# Contacts between a nanobody and a Gag-domain protein of *Austropuccinia psidii*

The target is the retrotransposon Gag domain-containing protein of *Austropuccinia psidii* MF-1, possibly one domain of a longer chain.

Target sequence: MGQALLKEVPKLEEWPHFSGEGEYEHMKFIRGINMIKEDFELPDRLVTAIFNTLFTRSAHRWYIKLRQEHGHQSWTRWKTQIIKK

Starting nanobody, numbered sequentially from its first residue: EVQLLESGGGLVQPGGSLRLSCAASGRTRGIFAMGWFRQAPGKGREFVATIIWGDGSTYYGDSVKGRFTISRDNSKNTAYLQMNSLRAEDTAVYYCAAMVRVTLKFGNPEAYDYWGQGTQVTVSS

Computed backbone of the complex, before any changes:
């Protein structure tokens, strides 16, 4: 299995998603993202690059609005925004 | 399953331009990045360019920087490779590839999970 290391990184569809519609969803999402980021030593830039896919339903509309208002934001700033929502 | 269909290849003179397209279909919601590799006769696959699907960030191989531009159309699930200032050494079969795992290994063909069948680009004087 010469591909074992690459196969250990979760597929994008297996990452946590955030709909903005579940109880305590924001803390589950943040913890899930942080765990993957730490386990695979992913830089913040990669994590924020996939948010267009990870935010769904009403959270996706909210994400688009924030991108229009603030442009690119760090994972730290995104965590603050997710907690306020 | 993701299916990738390249188009836009052909014969062009040195200094000319060509635009390749790669249309993705099937389970495209899981695509992290799409890119191009090329393979000239007798050589291995060479990284050309990749775009991250979610934020549009781009990465280029050293041999094509400044001449090639990768882009995407969100509404069509399609990536484009604009190739300018073409040279004879750009002659190759160009393969579209899709990556579904979140990684920085854009130059490594093993990181890409789906591949198109290729389109020929020939630069000839």
């Amino acid at each position: 299995m010469g591909q074992a290391l690459l196969k250990e990184v979760p597929k994008l569809e297996e990452w946590p998603h955030f709909s903005g519609e579940g109880e305590y969803e924001h803390m589950k999402f943040i913890r899930g993202i942080n765990m993957i980021k730490e386990d695979f030593e992913l830089p913040d830039r990669l994590v924020t690059a996939i948010f267009n896919t990870l935010f769904t339903r009403s959270a996706h509309r909210w994400y688009i609005k924030l991108r229009q208002e603030h442009g690119h934001q760090s994972w730290t700033r995104w965590k603050t925004q997710i907690i306020k929502k | 399953e993701v299916q990738l269909l390249e188009s836009g290849g052909g014969l062009v003179q040195p200094g000319g331009s060509l635009r390749l397209s790669c249309a993705a279909s099937g389970r495209t919601r899981g695509i992290f990045a799409m890119g191009w590799f090329r393979q000239a006769p007798g050589k291995g696959r060479e990284f050309v360019a990749t775009i991250i699907w979610g934020d549009g960030s781009t990465y280029y191989g050293d041999s094509v920087k400044g001449r090639f531009t990768i882009s995407r159309d969100n509404s069509k699930n399609t990536a484009y490779l604009q190739m300018n200032s073409l040279r004879a050494e750009d002659t190759a079969v160009y393969y579209c590839a899709a990556m579904v795992r979140v990684t920085l290994k854009f130059g490594n063909p093993e990181a890409y999970d789906y591949w198109g069948q290729g389109t020929q680009v020939t630069v000839s004087s």

Every structure described here is a computed model, and every statement about binding rests on a computed prediction for the interface, not on a measurement.

## CDR1 and the helix surface

Trial 1 combines three substitutions, one in each binding loop: glycine 30 to alanine in CDR1, glycine 54 to serine in CDR2 and threonine 103 to alanine in CDR3. The model says that together they weaken the interface with the target, so the starting design remains the parent sequence. In that parent, the three binder residues make only marginal contacts: Gly30 with target Leu12, Gly54 with Ala49 and Asn52, and Thr103 with Leu46. None of the replacements is placed reliably in the model. Contacts this slight do not explain the loss, and the trial cannot say which substitution causes it.

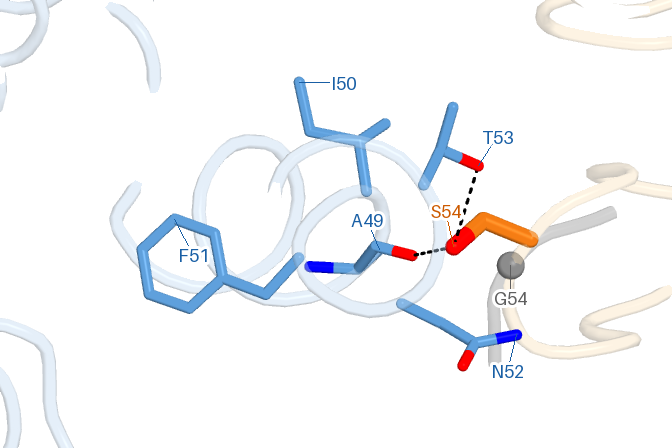
Close-up of glycine 54 to serine, with the old residue in gray, the new one in orange and the target's residues, including Ala49 and Asn52, in blue. These views use one predicted model apiece and draw its polar contacts as dashes; a bond that most other predictions lack is treated as absent in the text.

Trial 2 pairs phenylalanine 32 to tyrosine, in CDR1, with alanine 111 to tryptophan, in CDR3. With both in place, the binder is predicted to bind the target more loosely, and the parent sequence is kept. The parent's Phe32 lies against Leu46 and Ile50 of the target; Tyr32 keeps Ile50 but loses Leu46. Trp111, by contrast, gains contacts with target Leu6 and Val9, where Ala111 has only a marginal touch on Leu6. The added hydroxyl of tyrosine may suit this greasy patch poorly, but the two changes are not separated.

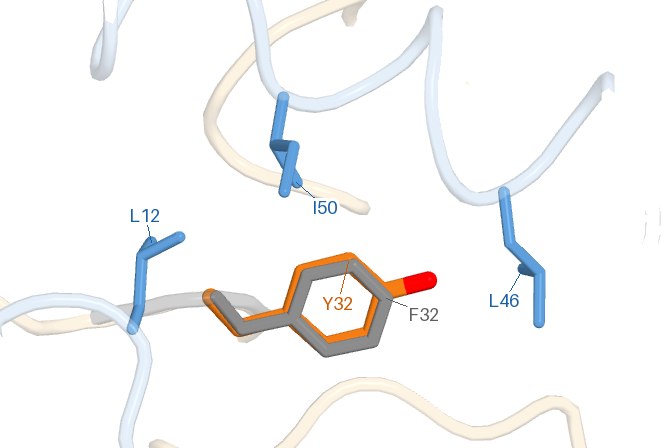
Close-up of phenylalanine 32 to tyrosine, with target residues Leu12, Leu46 and Ile50.

Trial 3 tests phenylalanine 32 to proline alone. The predicted annotation for this substitution is strongly affinity-reducing, and the parent sequence stands. The aromatic side chain that covers target Leu46 and Ile50 is gone, and the model gives Pro32 no dependable position. A likely reason is size: proline's small ring cannot fill the space that phenylalanine occupies against these two nonpolar residues.

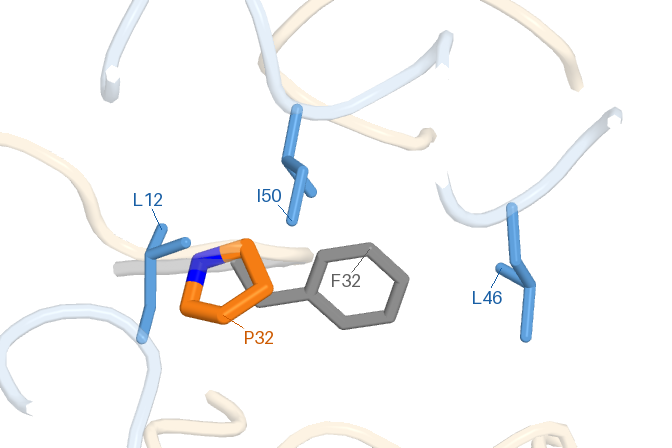
Close-up of phenylalanine 32 to proline, laid onto the earlier design's pose, with target residues Leu12, Leu46 and Ile50.

Trial 4 replaces a charged CDR1 residue: arginine 27 to tyrosine. What this does to binding, by prediction, is strengthen it, and the variant becomes the parent sequence. Arg27 forms a salt bridge with target Glu13; Tyr27 gives up that charge pairing and instead rests against the same glutamate. Elsewhere, the binder's Arg101 gains a contact with target Val9. The broad aromatic ring may more than compensate for the lost charge in this setting, though the change at Arg101 could also contribute.

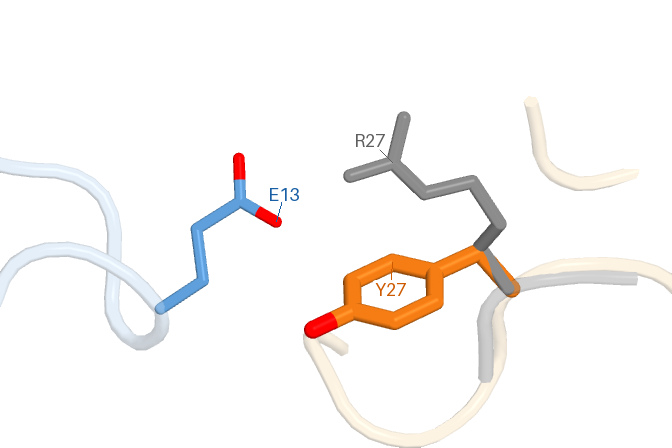
Close-up of arginine 27 to tyrosine, with target residue Glu13.

## The CDR3 centre and the CDR2 edge

Trial 5 turns to the middle of CDR3, with valine 102 to proline. The model says the substitution leaves the interface with the target about as strong as before; it is not carried forward. Val102 sits among four nonpolar target residues, Leu12, Trp15, Leu46 and Ile50, and Pro102 keeps all of them except Ile50. Both side chains are compact and nonpolar, which probably accounts for the small effect.

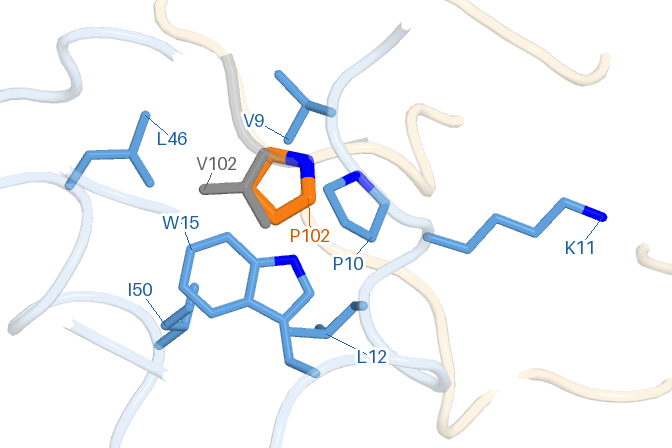
Close-up of valine 102 to proline, with target residues including Leu12, Trp15, Leu46 and Ile50.

Trial 6 moves to CDR2, with aspartate 55 to proline. Once this variant is modelled, the binder is predicted to bind the target much more loosely, and the parent sequence is retained. Asp55 lies against target Ala49, whereas Pro55 has no well-defined placement. The substitution removes a negative charge and a polar group, which may matter, but a single contact with alanine does not account for so large a loss.

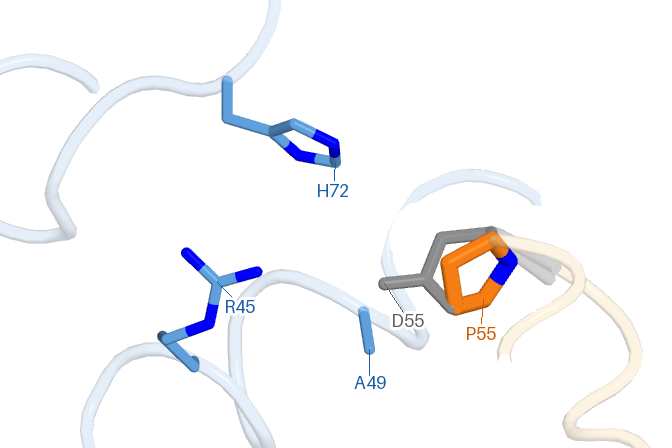
Close-up of aspartate 55 to proline, with target residues Arg45, Ala49 and His72.

Trial 7 changes a long, charged CDR3 residue: arginine 101 to tryptophan. The predicted annotation is again strongly affinity-reducing, and the parent sequence does not change. The side chain of Arg101 hydrogen-bonds to the target's backbone at Lys7 and Val9 and lies along Lys7, Val9 and Lys11, despite the like charge of Lys11 nearby. Trp101 still touches the two lysines but loses Val9 and both hydrogen bonds. The binder's Asp113 gains a salt bridge with target Lys7, while its Leu104 loses target Pro43. Tryptophan's bulk preserves some contact, but it probably cannot replace arginine's polar, charged end.

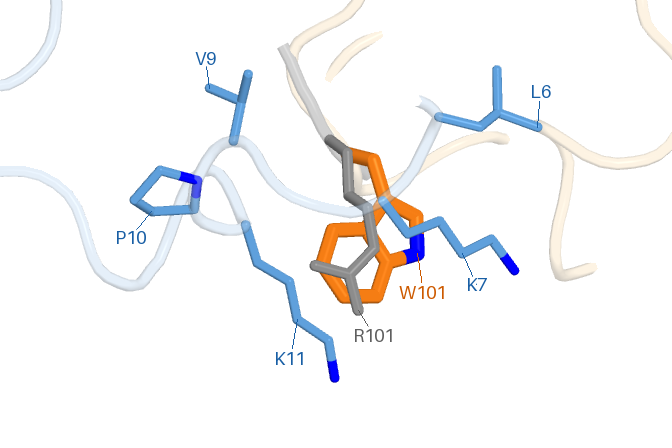
Close-up of arginine 101 to tryptophan, with target residues including Lys7, Val9 and Lys11.

Trial 8 takes the same position to the other extreme of size, arginine 101 to glycine. What this does to binding is weaken it severely, according to the prediction, and the parent sequence stays in place. Glycine has no side chain with which to make the hydrogen bonds to the backbone of target Lys7 and Val9, or to cover Val9 and the neighbouring lysines. The model also leaves Gly101 without a reliable position. The loss of both reach and polarity is the simplest explanation.

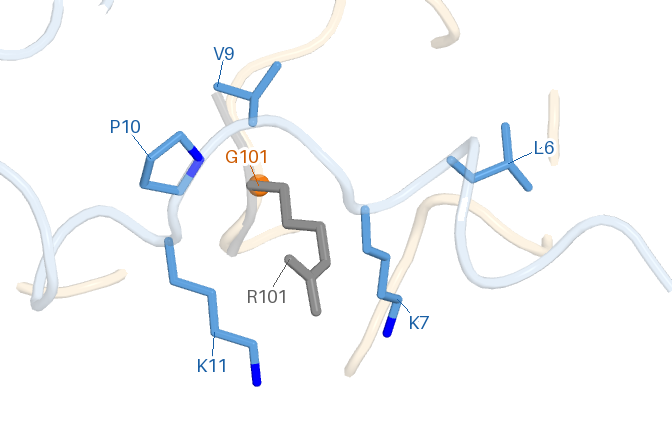
Close-up of arginine 101 to glycine, with target residues including Lys7, Val9 and Lys11.

Trial 9 makes three substitutions at once: tyrosine 27 to serine, valine 102 to phenylalanine and leucine 104 to proline. The model says the combination greatly weakens the interface with the target, and it is set aside. In the parent, Tyr27 rests on target Glu13, Val102 sits among Leu12, Trp15, Leu46 and Ile50, and Leu104 covers Pro43 and Leu46. All three replacements are uncertainly placed. Phenylalanine may be too large for the space that valine occupies, but the trial does not isolate this from the losses at positions 27 and 104.

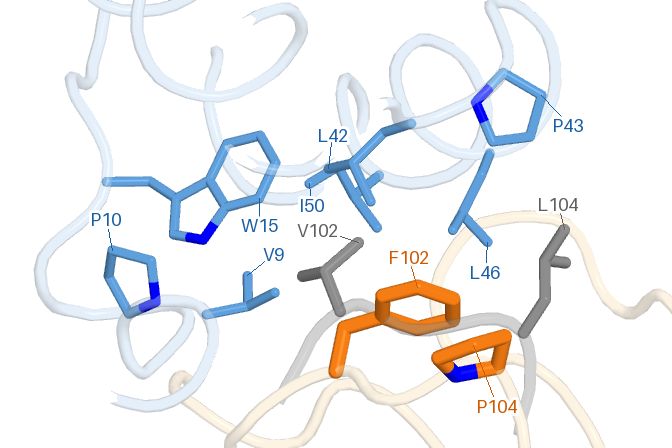
Close-up of valine 102 to phenylalanine and leucine 104 to proline, with target residues including Trp15, Pro43, Leu46 and Ile50.

## Where CDR1 meets CDR3

Trial 10 also joins three substitutions: glycine 30 to tyrosine in CDR1, with valine 100 to leucine and leucine 104 to glutamate in CDR3. Once they are adopted, the binder is predicted to bind the target more tightly, and all three pass into the parent sequence. Gly30 makes only a marginal contact with target Leu12, whereas Tyr30 reaches Leu12, Glu13, His17 and Thr53 and hydrogen-bonds to His17. Leu100 keeps valine's contact with target Lys11 and its backbone-to-backbone hydrogen bond with Leu12. Glu104 still lies against Pro43 and Leu46. The new contacts at Tyr30, with its large aromatic and polar side chain, offer a plausible reason, but the three effects are not separated.

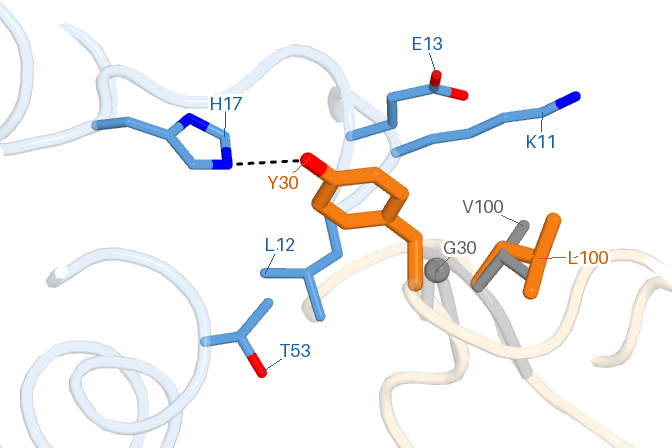
Close-up of glycine 30 to tyrosine and valine 100 to leucine, with target residues Lys11, Leu12, Glu13, His17 and Thr53.

Trial 11 restores an earlier residue in this new context, tyrosine 27 to arginine. Its predicted annotation is essentially affinity-neutral, and the parent sequence keeps its tyrosine. Tyr27 now both hydrogen-bonds to target Glu13 and rests against it; Arg27 exchanges this for a salt bridge. The neighbouring Tyr30 loses its hydrogen bond to target His17. The regained charge pairing may be offset by that loss, so the advantage of tyrosine seen in trial 4 is not evident here.

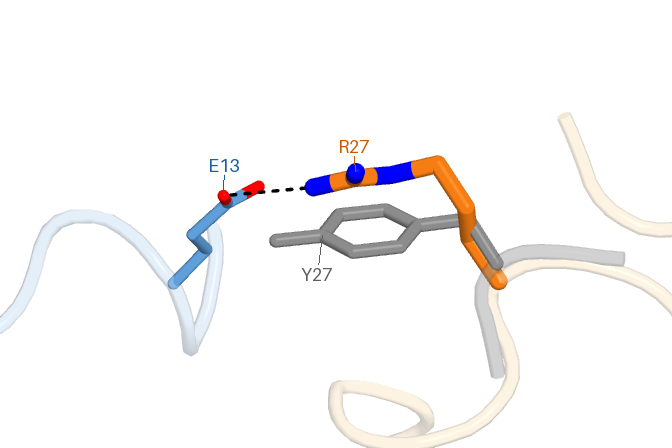
Close-up of tyrosine 27 to arginine, with target residue Glu13.

Trial 12 combines arginine 29 to serine in CDR1 with lysine 105 to asparagine and phenylalanine 106 to leucine in CDR3. What the trio does to binding is weaken it, by prediction, and the parent sequence is unchanged. Arg29 has marginal contacts with target Thr53 and Thr56, and Ser29 keeps only the first. Lys105 loses its contact with Leu6 on becoming asparagine, and Leu106 lacks phenylalanine's slight contact with Leu46. In addition, Tyr30 loses its hydrogen bond to target His17 and Val102 its contact with Leu12. The shorter side chains may reach the target less well, but no single substitution can be blamed.

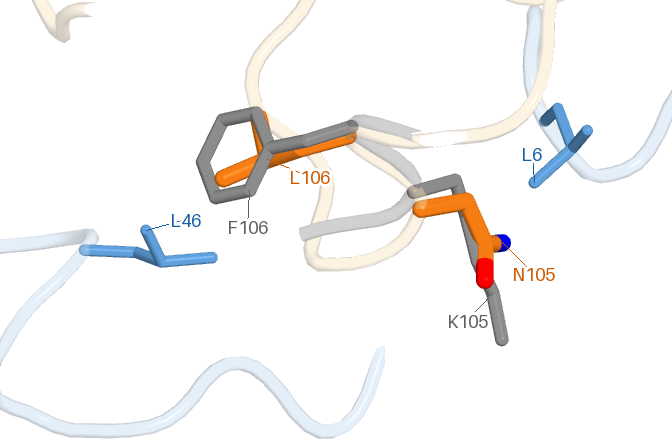
Close-up of lysine 105 to asparagine and phenylalanine 106 to leucine, with target residues Leu6 and Leu46.

## Arginine 101 and its surroundings

Trial 13 returns to CDR3 with arginine 101 to methionine. The model says this greatly weakens the interface with the target, so the parent sequence keeps its arginine. Methionine is long and flexible but uncharged, and it cannot reproduce arginine's hydrogen bonds to the backbone of target Lys7 and Val9. Its position in the model is also uncertain. Length alone therefore seems insufficient here; the polar, charged end of arginine is probably what is missed.

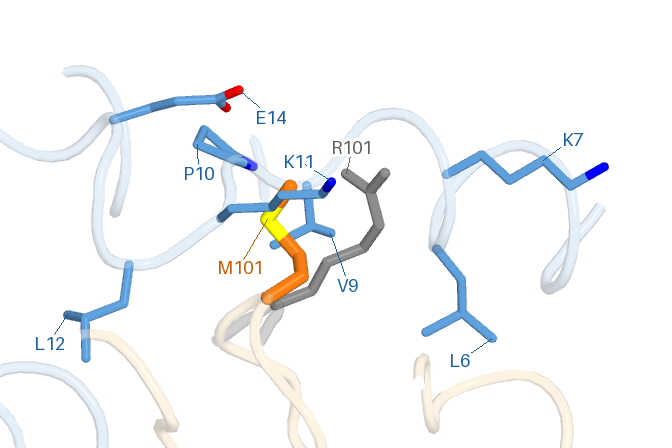
Close-up of arginine 101 to methionine, laid onto the earlier design's pose, with target residues including Lys7, Val9 and Lys11.

Trial 14 sets two aromatic substitutions side by side: phenylalanine 32 to tyrosine and arginine 101 to phenylalanine. With both present, the binder is predicted to bind the target far more loosely, and neither is kept. The parent's Phe32 covers target Leu46 and Ile50, and its Arg101 holds the backbone of Lys7 and Val9; neither replacement settles into a reliable position. Phe101 lacks the charge and polarity of arginine, a likely contributor, although the share due to Tyr32 remains unknown.

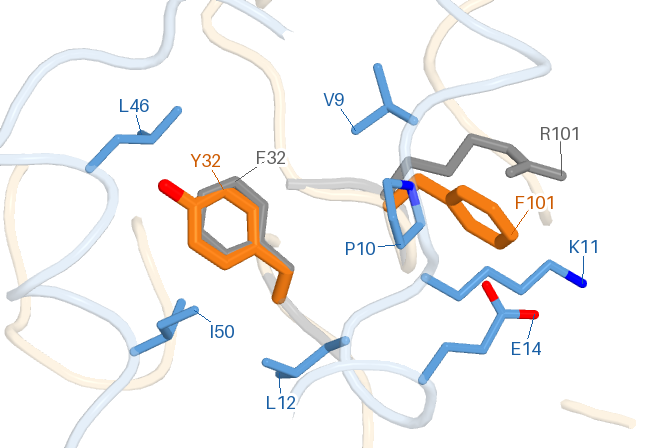
Close-up of arginine 101 to phenylalanine and phenylalanine 32 to tyrosine, laid onto the earlier design's pose, with target residues including Val9, Lys11, Leu46 and Ile50.

Trial 15 pairs methionine 99 to glycine with glutamate 104 to valine, both in CDR3. The predicted annotation for the pair is affinity-enhancing, and both enter the parent sequence. Position 99 has no lasting contact with the target before or after. Val104 holds the same two neighbours as Glu104, Pro43 and Leu46, but offers them a nonpolar surface, which may suit them better. Around it, Arg101 gains a salt bridge with target Glu8 while losing its contact with Val9, and Phe32 gains Leu12 as Val102 loses it. The contributions of the two substitutions remain unresolved.

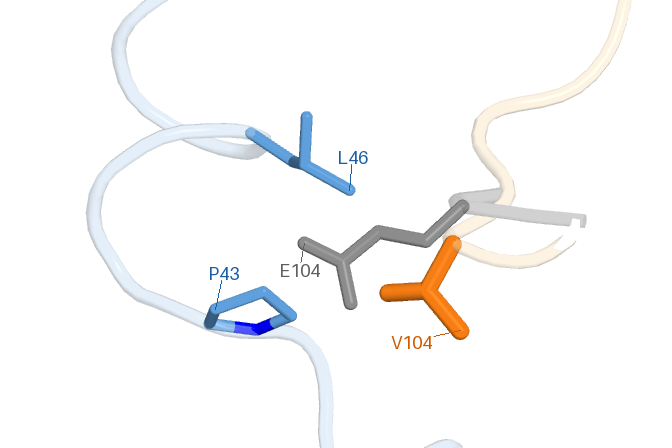
Close-up of glutamate 104 to valine, with target residues Pro43 and Leu46.

Trial 16 joins tyrosine 30 to tryptophan, in CDR1, with phenylalanine 106 to leucine, in CDR3. What the pair does to binding is weaken it markedly, by prediction, and the parent sequence is left as it was. Trp30 retains contact with target Leu12, Glu13, His17 and Thr53 but loses the hydrogen bond to His17. Leu106 loses phenylalanine's contact with Leu46, and Phe32 loses Leu12. Asp55 gains a backbone-to-backbone hydrogen bond with Ala49, evidently without compensating. The smaller, non-aromatic leucine may cover Leu46 less well, but the trial does not divide the loss between the two positions.

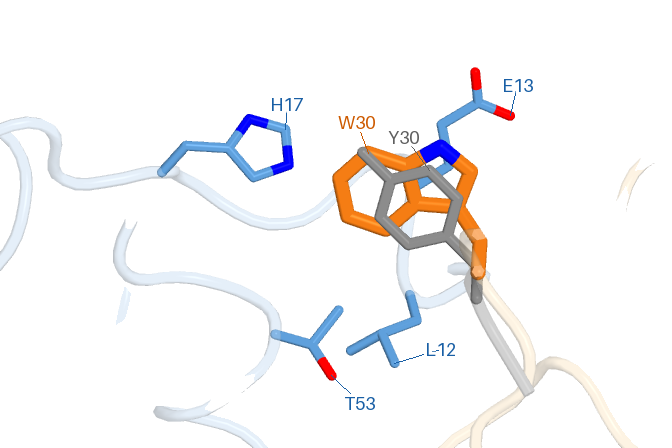
Close-up of tyrosine 30 to tryptophan, with target residues Leu12, Glu13, His17 and Thr53.

## The resulting interface

The best design overall is the one from trial 15. It differs from the starting nanobody at five positions, carrying Tyr27, Tyr30, Gly99, Leu100 and Val104, and it is predicted to bind far more strongly than the start.

Final nanobody sequence: EVQLLESGGGLVQPGGSLRLSCAASGYTRYIFAMGWFRQAPGKGREFVATIIWGDGSTYYGDSVKGRFTISRDNSKNTAYLQMNSLRAEDTAVYYCAAGLRVTVKFGNPEAYDYWGQGTQVTVSS

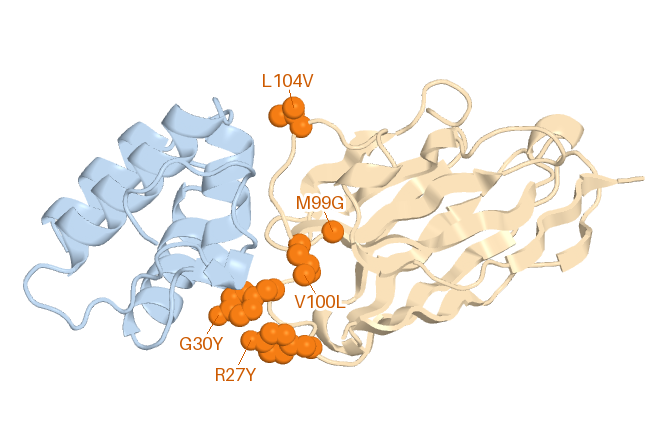
The whole final complex, with the target in pale blue, the binder in pale orange and the side chains that differ from the start shown as orange spheres.

## What this target wants from a binder

The predictions favor a nonpolar centre flanked by polar and charged contacts. At the centre, the binder's Phe32 and Val102 meet a greasy surface that includes target Leu12, Trp15, Leu46 and Ile50. Position 32 favors a large aromatic side chain: proline alone is predicted to be very costly, and tyrosine appears only in weaker combinations. Position 102 favors a compact nonpolar residue, with proline about as good as valine; phenylalanine fares badly only in company, so its own effect is uncertain.

Arginine at position 101 has the clearest support. Tryptophan, glycine and methionine each bring a large predicted loss on their own, and phenylalanine does so in a pair. Neither bulk nor length replaces a side chain that can hydrogen-bond to the target's backbone and pair with Glu8, even with Lys11 close by.

Along CDR1, tyrosine at position 27 suits target Glu13, although arginine is predicted to do equally well once Tyr30 is present. Tyrosine at position 30 can combine broad contact with a hydrogen bond to His17; its benefit is likely but never isolated, and the same doubt covers the loss with tryptophan.

At the remaining CDR3 positions, leucine at 100 preserves the backbone link to Leu12, and valine at 104 suits Pro43 and Leu46, though both arrive alongside other changes. Phenylalanine at 106 seems worth keeping, since leucine there occurs only in weaker combinations. In CDR2, Asp55 is best left alone: proline is predicted to be very damaging, for reasons the contacts do not reveal.